Our starting design is an 88-residue minibinder that rests its first and third helices against a YqzH-like protein from Bacillaceae.

Here is the target: MDERWLQKQVRNCLRHYGYDEEMMPLSDNEWHSLCAHIAAAKEEHRGANVYELVHDAVYRFLTGA

And here is the starting binder: SAEEIAEEIVKLPDLWGQLMRENGVAGWAIFEARFNALMERVRNEPELSEEQKKDIIEKAERFFKGARKISKRYAEELGEEFEDSEEN

Co-folded model of the target and the binder:
Amino acid sequence: MDERWLQKQVRNCLRHYGYDEEMMPLSDNEWHSLCAHIAAAKEEHRGANVYELVHDAVYRFLTGA
Amino acid sequence: SAEEIAEEIVKLPDLWGQLMRENGVAGWAIFEARFNALMERVRNEPELSEEQKKDIIEKAERFFKGARKISKRYAEELGEEFEDSEEN
Repeated sequence: MDERWLQKQVRNCLRHYGYDEEMMPLSDNEWHSLCAHIAAAKEEHRGANVYELVHDAVYRFLTGA
Repeated sequence: SAEEIAEEIVKLPDLWGQLMRENGVAGWAIFEARFNALMERVRNEPELSEEQKKDIIEKAERFFKGARKISKRYAEELGEEFEDSEEN
């Protein structure tokens, strides 16, 4: 799964929460780590909706879950 | 509760925007007070581990720094004083 595509999906999700680019709450390492976790979750659950996996990952990232 | 904190965390951008829209530049001081109160609630939440508290606060503070920068720029464009109570 392409990391650039996943980063775009994560940005879209964060914009839905009201974040703009100047206030994105991720460091460079966190962008890579979050996308890697989403890609791994999709591999583990091949039938899962990737957009739902992105939403769950972003929610957990923001809330410490 | 950790759930109540999570709900307030994900709504921070909406709260900031609403306060700035309704109060103009003065909305920043109100937001800052609400943000600091939320951070204190996080620090005292027994359902969160110390690692979770640190993680939540660091991420929320990244948003806060960005929102403060935008709010200060807005005040400067209007020729108004930017007031916050931060920094001891």

On the binder's helix 1, Ala6, Val10, Pro13 and Trp16 cover a target surface that includes Tyr17, Tyr19, Met23, Tyr59 and Thr63. Helix 3 stretches from the target's Gly64, past Phe61, Pro25 and Met23, to Glu22, forming salt bridges with Glu30 and Glu22. The structures and binding effects we will discuss may be plausible, but all are computed rather than measured. Each step makes substitutions in the binder and is compared with the best design so far, which we call the reference.

We begin with Ala6→Gly and Gln52→Met, and the predicted effect is strongly negative. In the reference, Ala6 on helix 1 touches the target's Thr63, while Gln52 on helix 3 hydrogen-bonds to the backbone of target Gly64. The variant cannot be placed reliably. Glycine may loosen the helix, and methionine cannot donate that hydrogen bond.

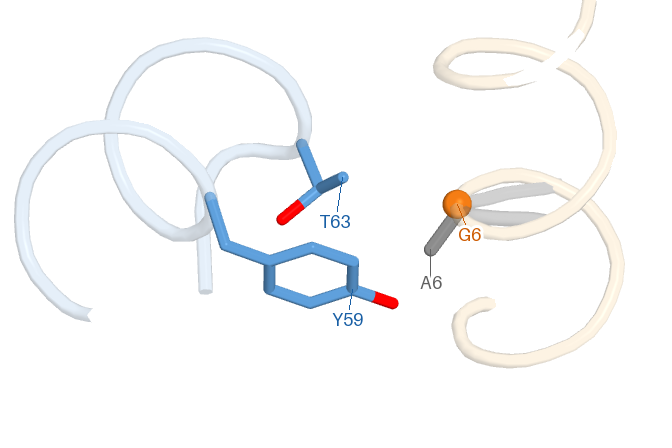
Ala6→Gly beside target Tyr59 and Thr63, with the old side chain gray, the new one orange and the target's residues blue. Throughout, dashed lines are the polar contacts of just the one model drawn; the text counts only contacts that most of the models share.

Pro13→Ile with Phe63→Trp is expected to give a much weaker binder. Pro13 normally nestles against target Tyr17, Gly18 and Tyr19, and Phe63, on helix 3, against Tyr19 and Met23. No dependable arrangement emerges, perhaps because the larger side chains crowd this patch.

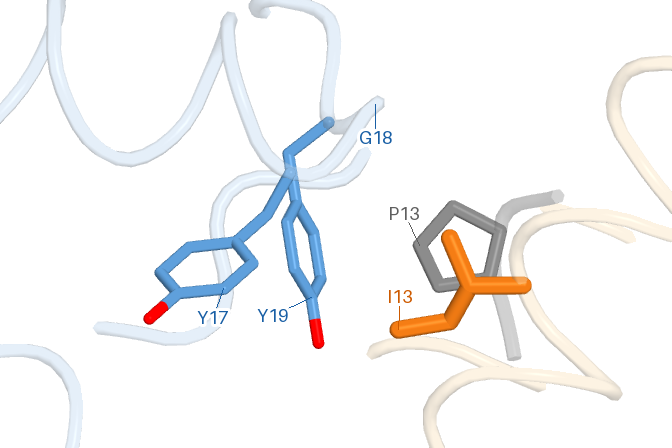
Pro13→Ile, overlaid on the reference pose, near target Tyr17, Gly18 and Tyr19.

Next, Lys59→Arg and Gly66→Arg on helix 3 are together computed to be unfavorable. Arg59 keeps lysine's packing and backbone hydrogen bond with target Phe61. Where Gly66 only grazed the target, Arg66 lies against Met23 and bonds to the backbones of Glu22 and Met24. Binder Ile70 also reaches Met23, but Arg62 loses its packing against target Pro25. The contacts do not clearly explain the decline.

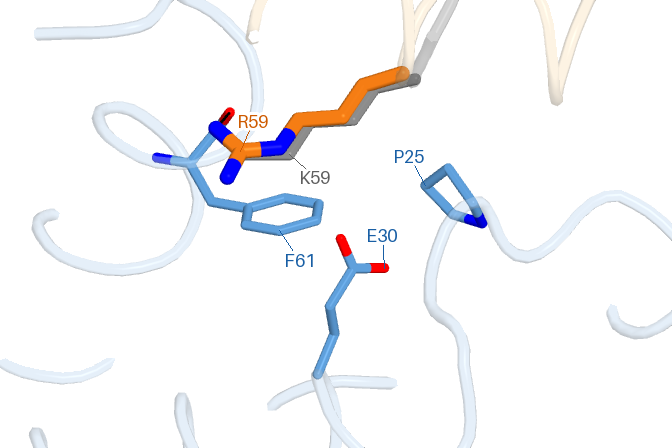
Lys59→Arg among target Pro25, Glu30 and Phe61.

Arg62→Tyr with Phe63→Asn is predicted to weaken binding greatly. Arg62, on helix 3, rests on target Pro25, bonds to its backbone and pairs with Glu30. This step removes that positive charge along with the neighboring hydrophobic ring, and either loss could explain why the binder's placement becomes uncertain.

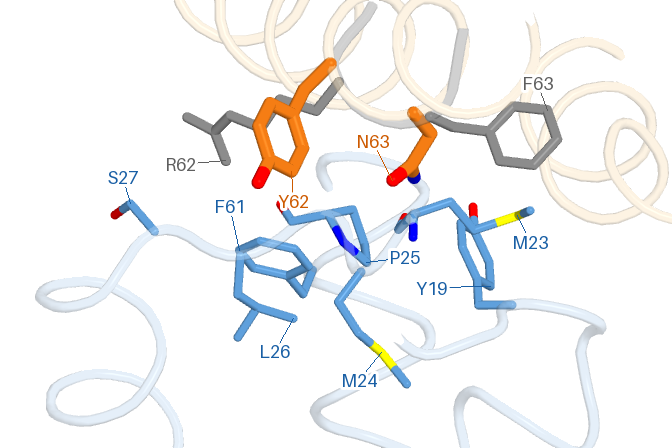
Arg62→Tyr and Phe63→Asn, overlaid on the reference pose, by target Tyr19, Met23 and Pro25.

For Gln52→Ala and Arg73→Lys, the predicted effect is negative. Alanine cannot keep the hydrogen bond to target Gly64. Farther along helix 3, Lys73 fails to maintain arginine's salt bridge with target Glu22, and binder Ile70 loses touch with that glutamate too. Preserving a charge need not preserve its interaction.

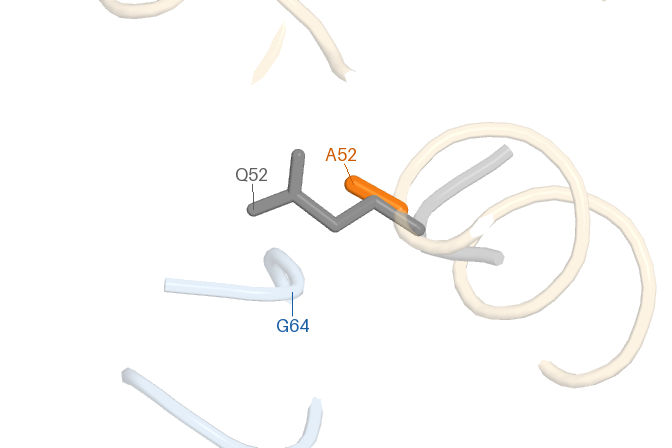
Gln52→Ala next to target Gly64.

With Ile56→Tyr and Lys59→Gln, we expect a far weaker binder. In the reference, these helix 3 residues lie against target Thr63 and Phe61, respectively. The variant has no trustworthy bound structure; tyrosine may be too bulky, or glutamine too short to reach the Phe61 backbone.

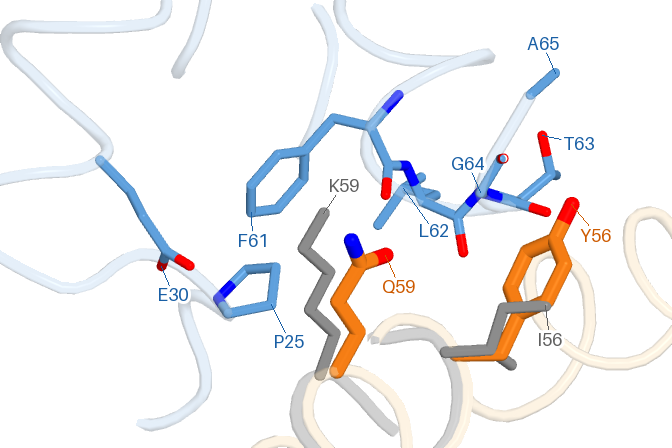
Ile56→Tyr and Lys59→Gln, overlaid on the reference pose, near target Glu30, Phe61 and Thr63.

The pair Pro13→Leu and Lys59→Val is computed to be highly unfavorable, leaving the new contacts unresolved. Leucine may fit poorly where compact proline meets target Gly18, and valine cannot reproduce lysine's hydrogen bond to target Phe61.

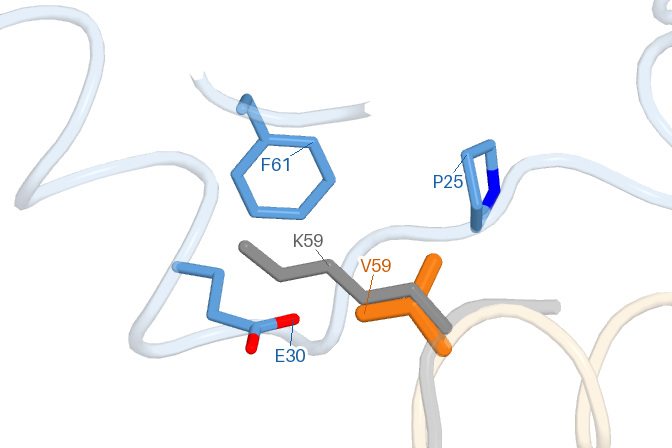
Lys59→Val, overlaid on the reference pose, with target Pro25, Glu30 and Phe61.

Now Arg62→Tyr comes with Phe63→Ile, and the predicted effect is sharply negative. No convincing complex emerges. Keeping a hydrophobic residue opposite target Tyr19 and Met23 is apparently not enough, at least when the arginine that pairs with target Glu30 is also gone.

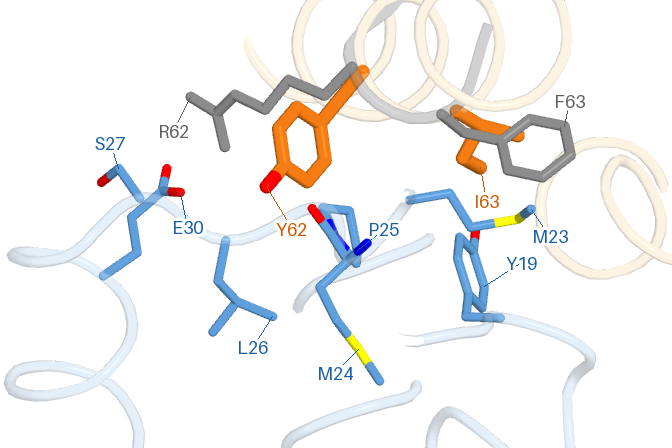
Arg62→Tyr and Phe63→Ile, overlaid on the reference pose, by target Tyr19, Met23, Pro25 and Glu30.

Lys59→Tyr plus Arg62→Val is predicted to weaken binding severely. The original side chains donate hydrogen bonds to the target backbone at Phe61 and Pro25, whereas the variant's position is unclear. Removing both positive charges near the target's acidic Glu30 plausibly contributes.

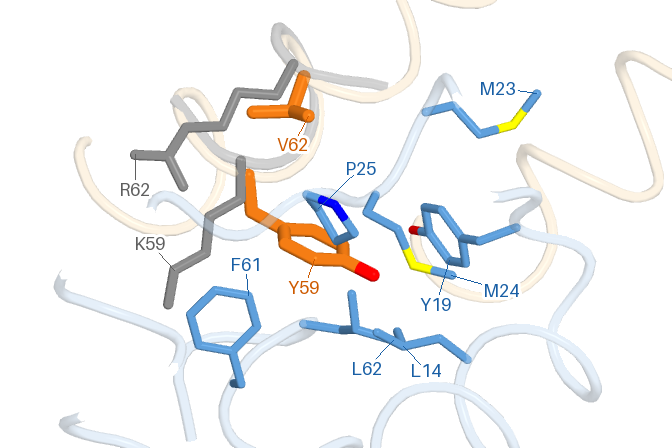
Lys59→Tyr and Arg62→Val, overlaid on the reference pose, near target Met24, Pro25 and Phe61.

A design carrying Ile9→Phe and Arg62→Asn is expected to bind much more weakly. Ile9, on helix 1, only brushes target Tyr19 and Leu62, and we cannot say reliably where the variant sits. The ring may lack room, or short, neutral asparagine may fail to replace arginine between target Pro25 and Glu30.

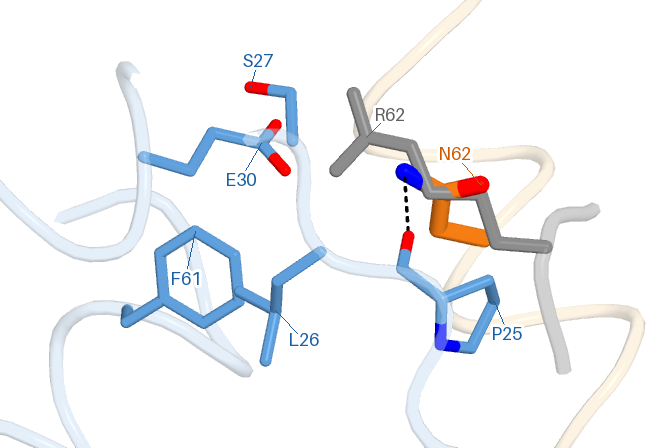
Arg62→Asn beside target Pro25, Leu26, Ser27 and Glu30.

For Trp16→Tyr and Ile70→Val, the predicted effect is positive. Tyr16 preserves tryptophan's contact with target Met23, while Val70 touches Met23 as well as Glu22, which isoleucine already reached. Binder Ile9 also settles against target Leu62. Smaller side chains may let the helices seat better, though we cannot apportion the credit. Both substitutions enter the reference.

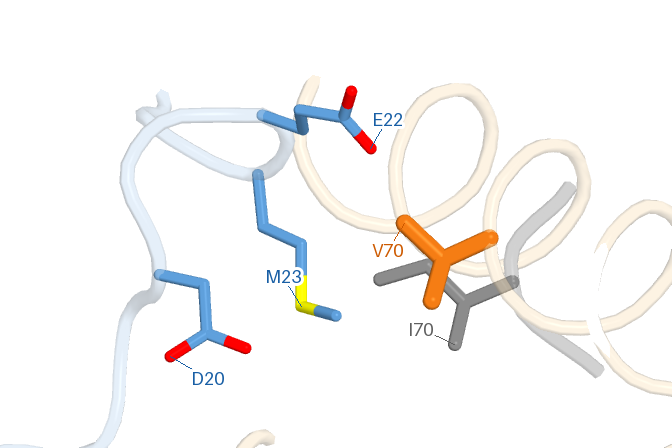
Ile70→Val with target Asp20, Glu22 and Met23.

Pro13→Ile with Asp14→Gly is computed to be very unfavorable, and the binding geometry becomes uncertain. Asp14 only skims target Tyr17 and Gly18, where Pro13 makes closer contact. Every replacement of this proline has fared badly, suggesting that its shape matters, but each came with another substitution.

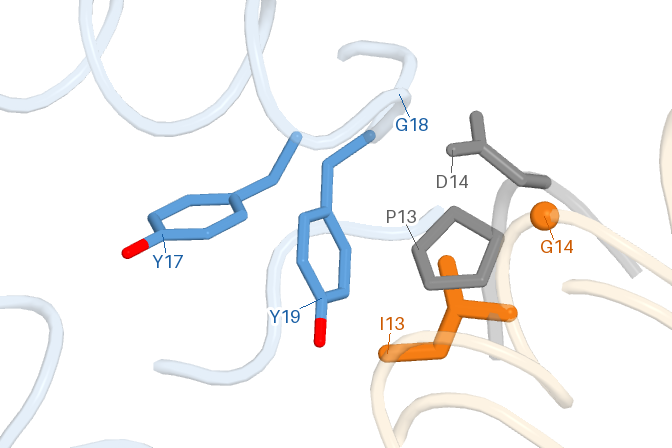
Pro13→Ile and Asp14→Gly, overlaid on the reference pose, by target Tyr17, Gly18 and Tyr19.

Combining Gly66→Ile and Arg73→Asn is predicted to weaken binding substantially. Without a reliable structure we can only infer why: branched isoleucine may crowd target Glu22 and Met23, which glycine hardly touched, and neutral asparagine gives up the salt bridge to Glu22.

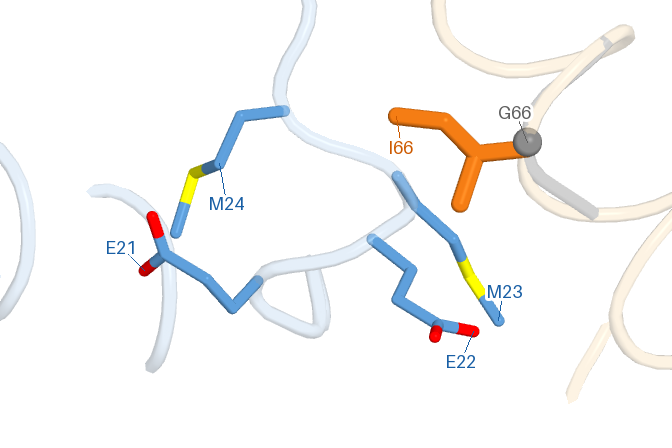
Gly66→Ile, overlaid on the reference pose, near target Glu22, Met23 and Met24.

Gly17→Lys with Gly66→Arg is expected to give a stronger binder. Gly17 on helix 1 had no lasting target contact, but lysine reaches the target's Gly18 and hydrogen-bonds to its backbone. Arg66 lies along target Met23 and bonds to the backbone of Met24. Long hydrogen-bond donors suit loops, whose carbonyls are often free. Both substitutions are carried forward, their separate contributions unknown.

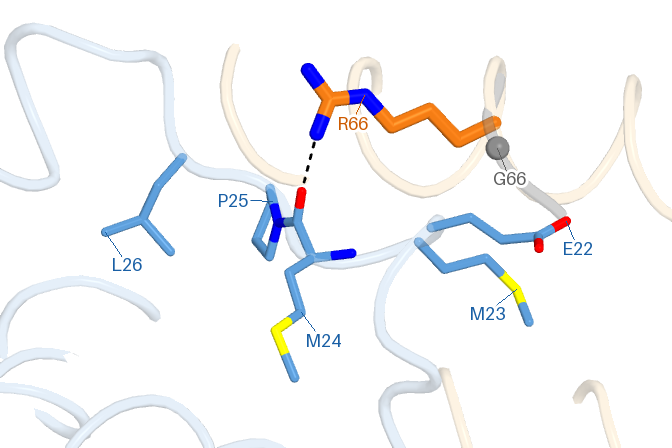
Gly66→Arg alongside target Glu22 through Leu26.

Phe63→Ile, on its own, has a large negative predicted effect. Isoleucine still touches target Tyr19 and Met23 and adds Met24, and binder Ile9 and Arg62 gain contacts too. On helix 1, however, Pro13 leaves target Tyr17, Tyr16 leaves Met23, and Lys17 loses its hydrogen bond to Gly18. The phenyl ring seems to help set how both helices sit.

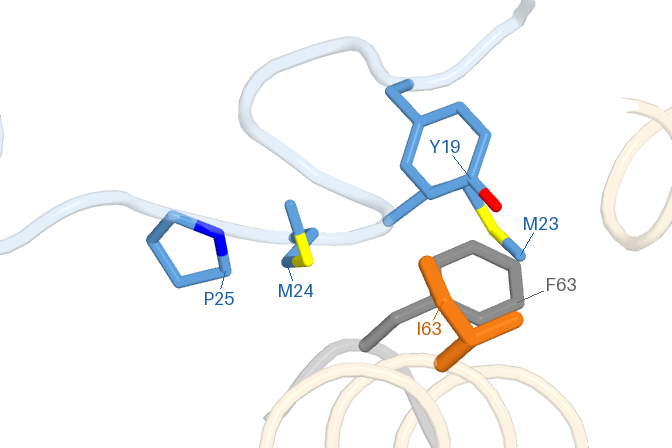
Phe63→Ile among target Tyr19, Met23, Met24 and Pro25.

Lys59→Arg, on its own, is predicted to strengthen binding, and it joins the reference. Arginine retains the interactions with target Phe61 and adds a salt bridge to Glu30, a likely source of the gain. Binder Arg62 and Arg66 now reach target Leu26, although Pro13 loses contact with Tyr17. Arg59 and Arg66 were computed to be unfavorable together before Tyr16, Lys17 and Val70 arrived, so their value appears to depend on their surroundings.

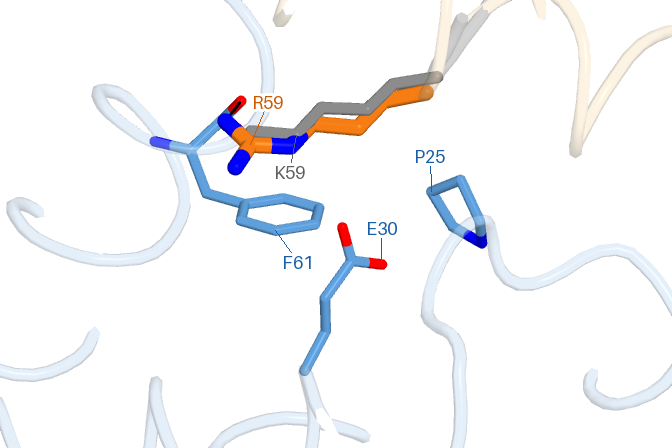
Lys59→Arg with target Pro25, Glu30 and Phe61.

Ile56→Met with Arg66→Asn is computed to be strongly unfavorable. Met56 keeps target Thr63 but loses Gly64. Asn66 holds on to target Met23 and Met24, yet lacks arginine's contact with Glu22 and its bond to the Leu26 backbone. Binder Ile9 and Val70 also lose packing, which a new salt bridge from Lys17 to target Asp20 apparently cannot offset.

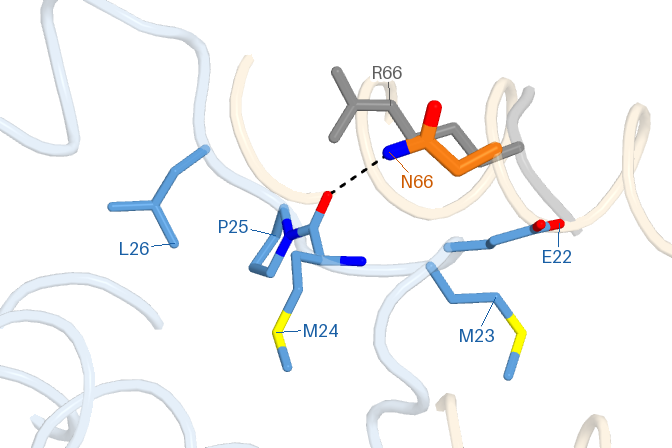
Arg66→Asn alongside target Glu22 through Leu26.

The best design overall therefore carries Trp16→Tyr, Gly17→Lys, Lys59→Arg, Gly66→Arg and Ile70→Val, and is expected to be a much stronger binder than the one we started with.

Its sequence is: SAEEIAEEIVKLPDLYKQLMRENGVAGWAIFEARFNALMERVRNEPELSEEQKKDIIERAERFFKRARKVSKRYAEELGEEFEDSEEN

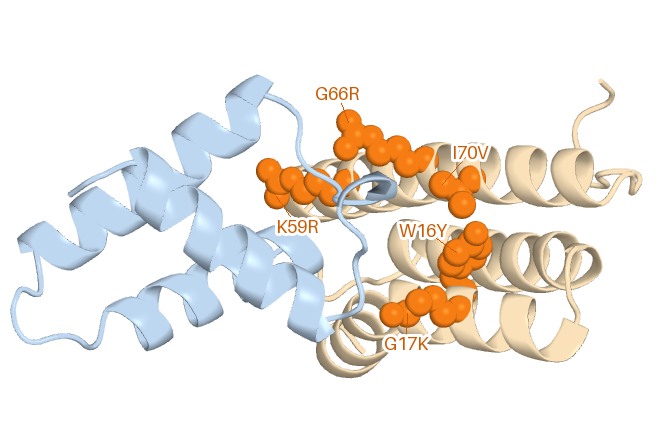
The whole final complex, with the target pale blue, the binder pale orange and the side chains that differ from the start as orange spheres.

So what does this target want? The predictions favor a closely fitted hydrophobic center over its Tyr19 and Met23. The binder's Phe63 has the clearest individual support, with Tyr16 and Val70 favored as a pair and compact Pro13 alongside. Around that center, they favor long, positively charged hydrogen-bond donors: Arg59 and Arg62 for the target's Glu30 and the backbones of Phe61 and Pro25, Arg73 for its Glu22, and Lys17 and Arg66 for its loop backbone at Gly18, Met24 and Leu26. Near the target's Thr63 and Gly64, they favor keeping the binder's small Ala6, aliphatic Ile56 and hydrogen-bonding Gln52, though these were only changed in pairs.

The predictions argue against trading the ring at binder position 63 for isoleucine and, on paired evidence, against bulkier residues at 13 or 63 and shorter or neutral replacements for the arginines. They favor an added contact most clearly when both helices stay seated on the target.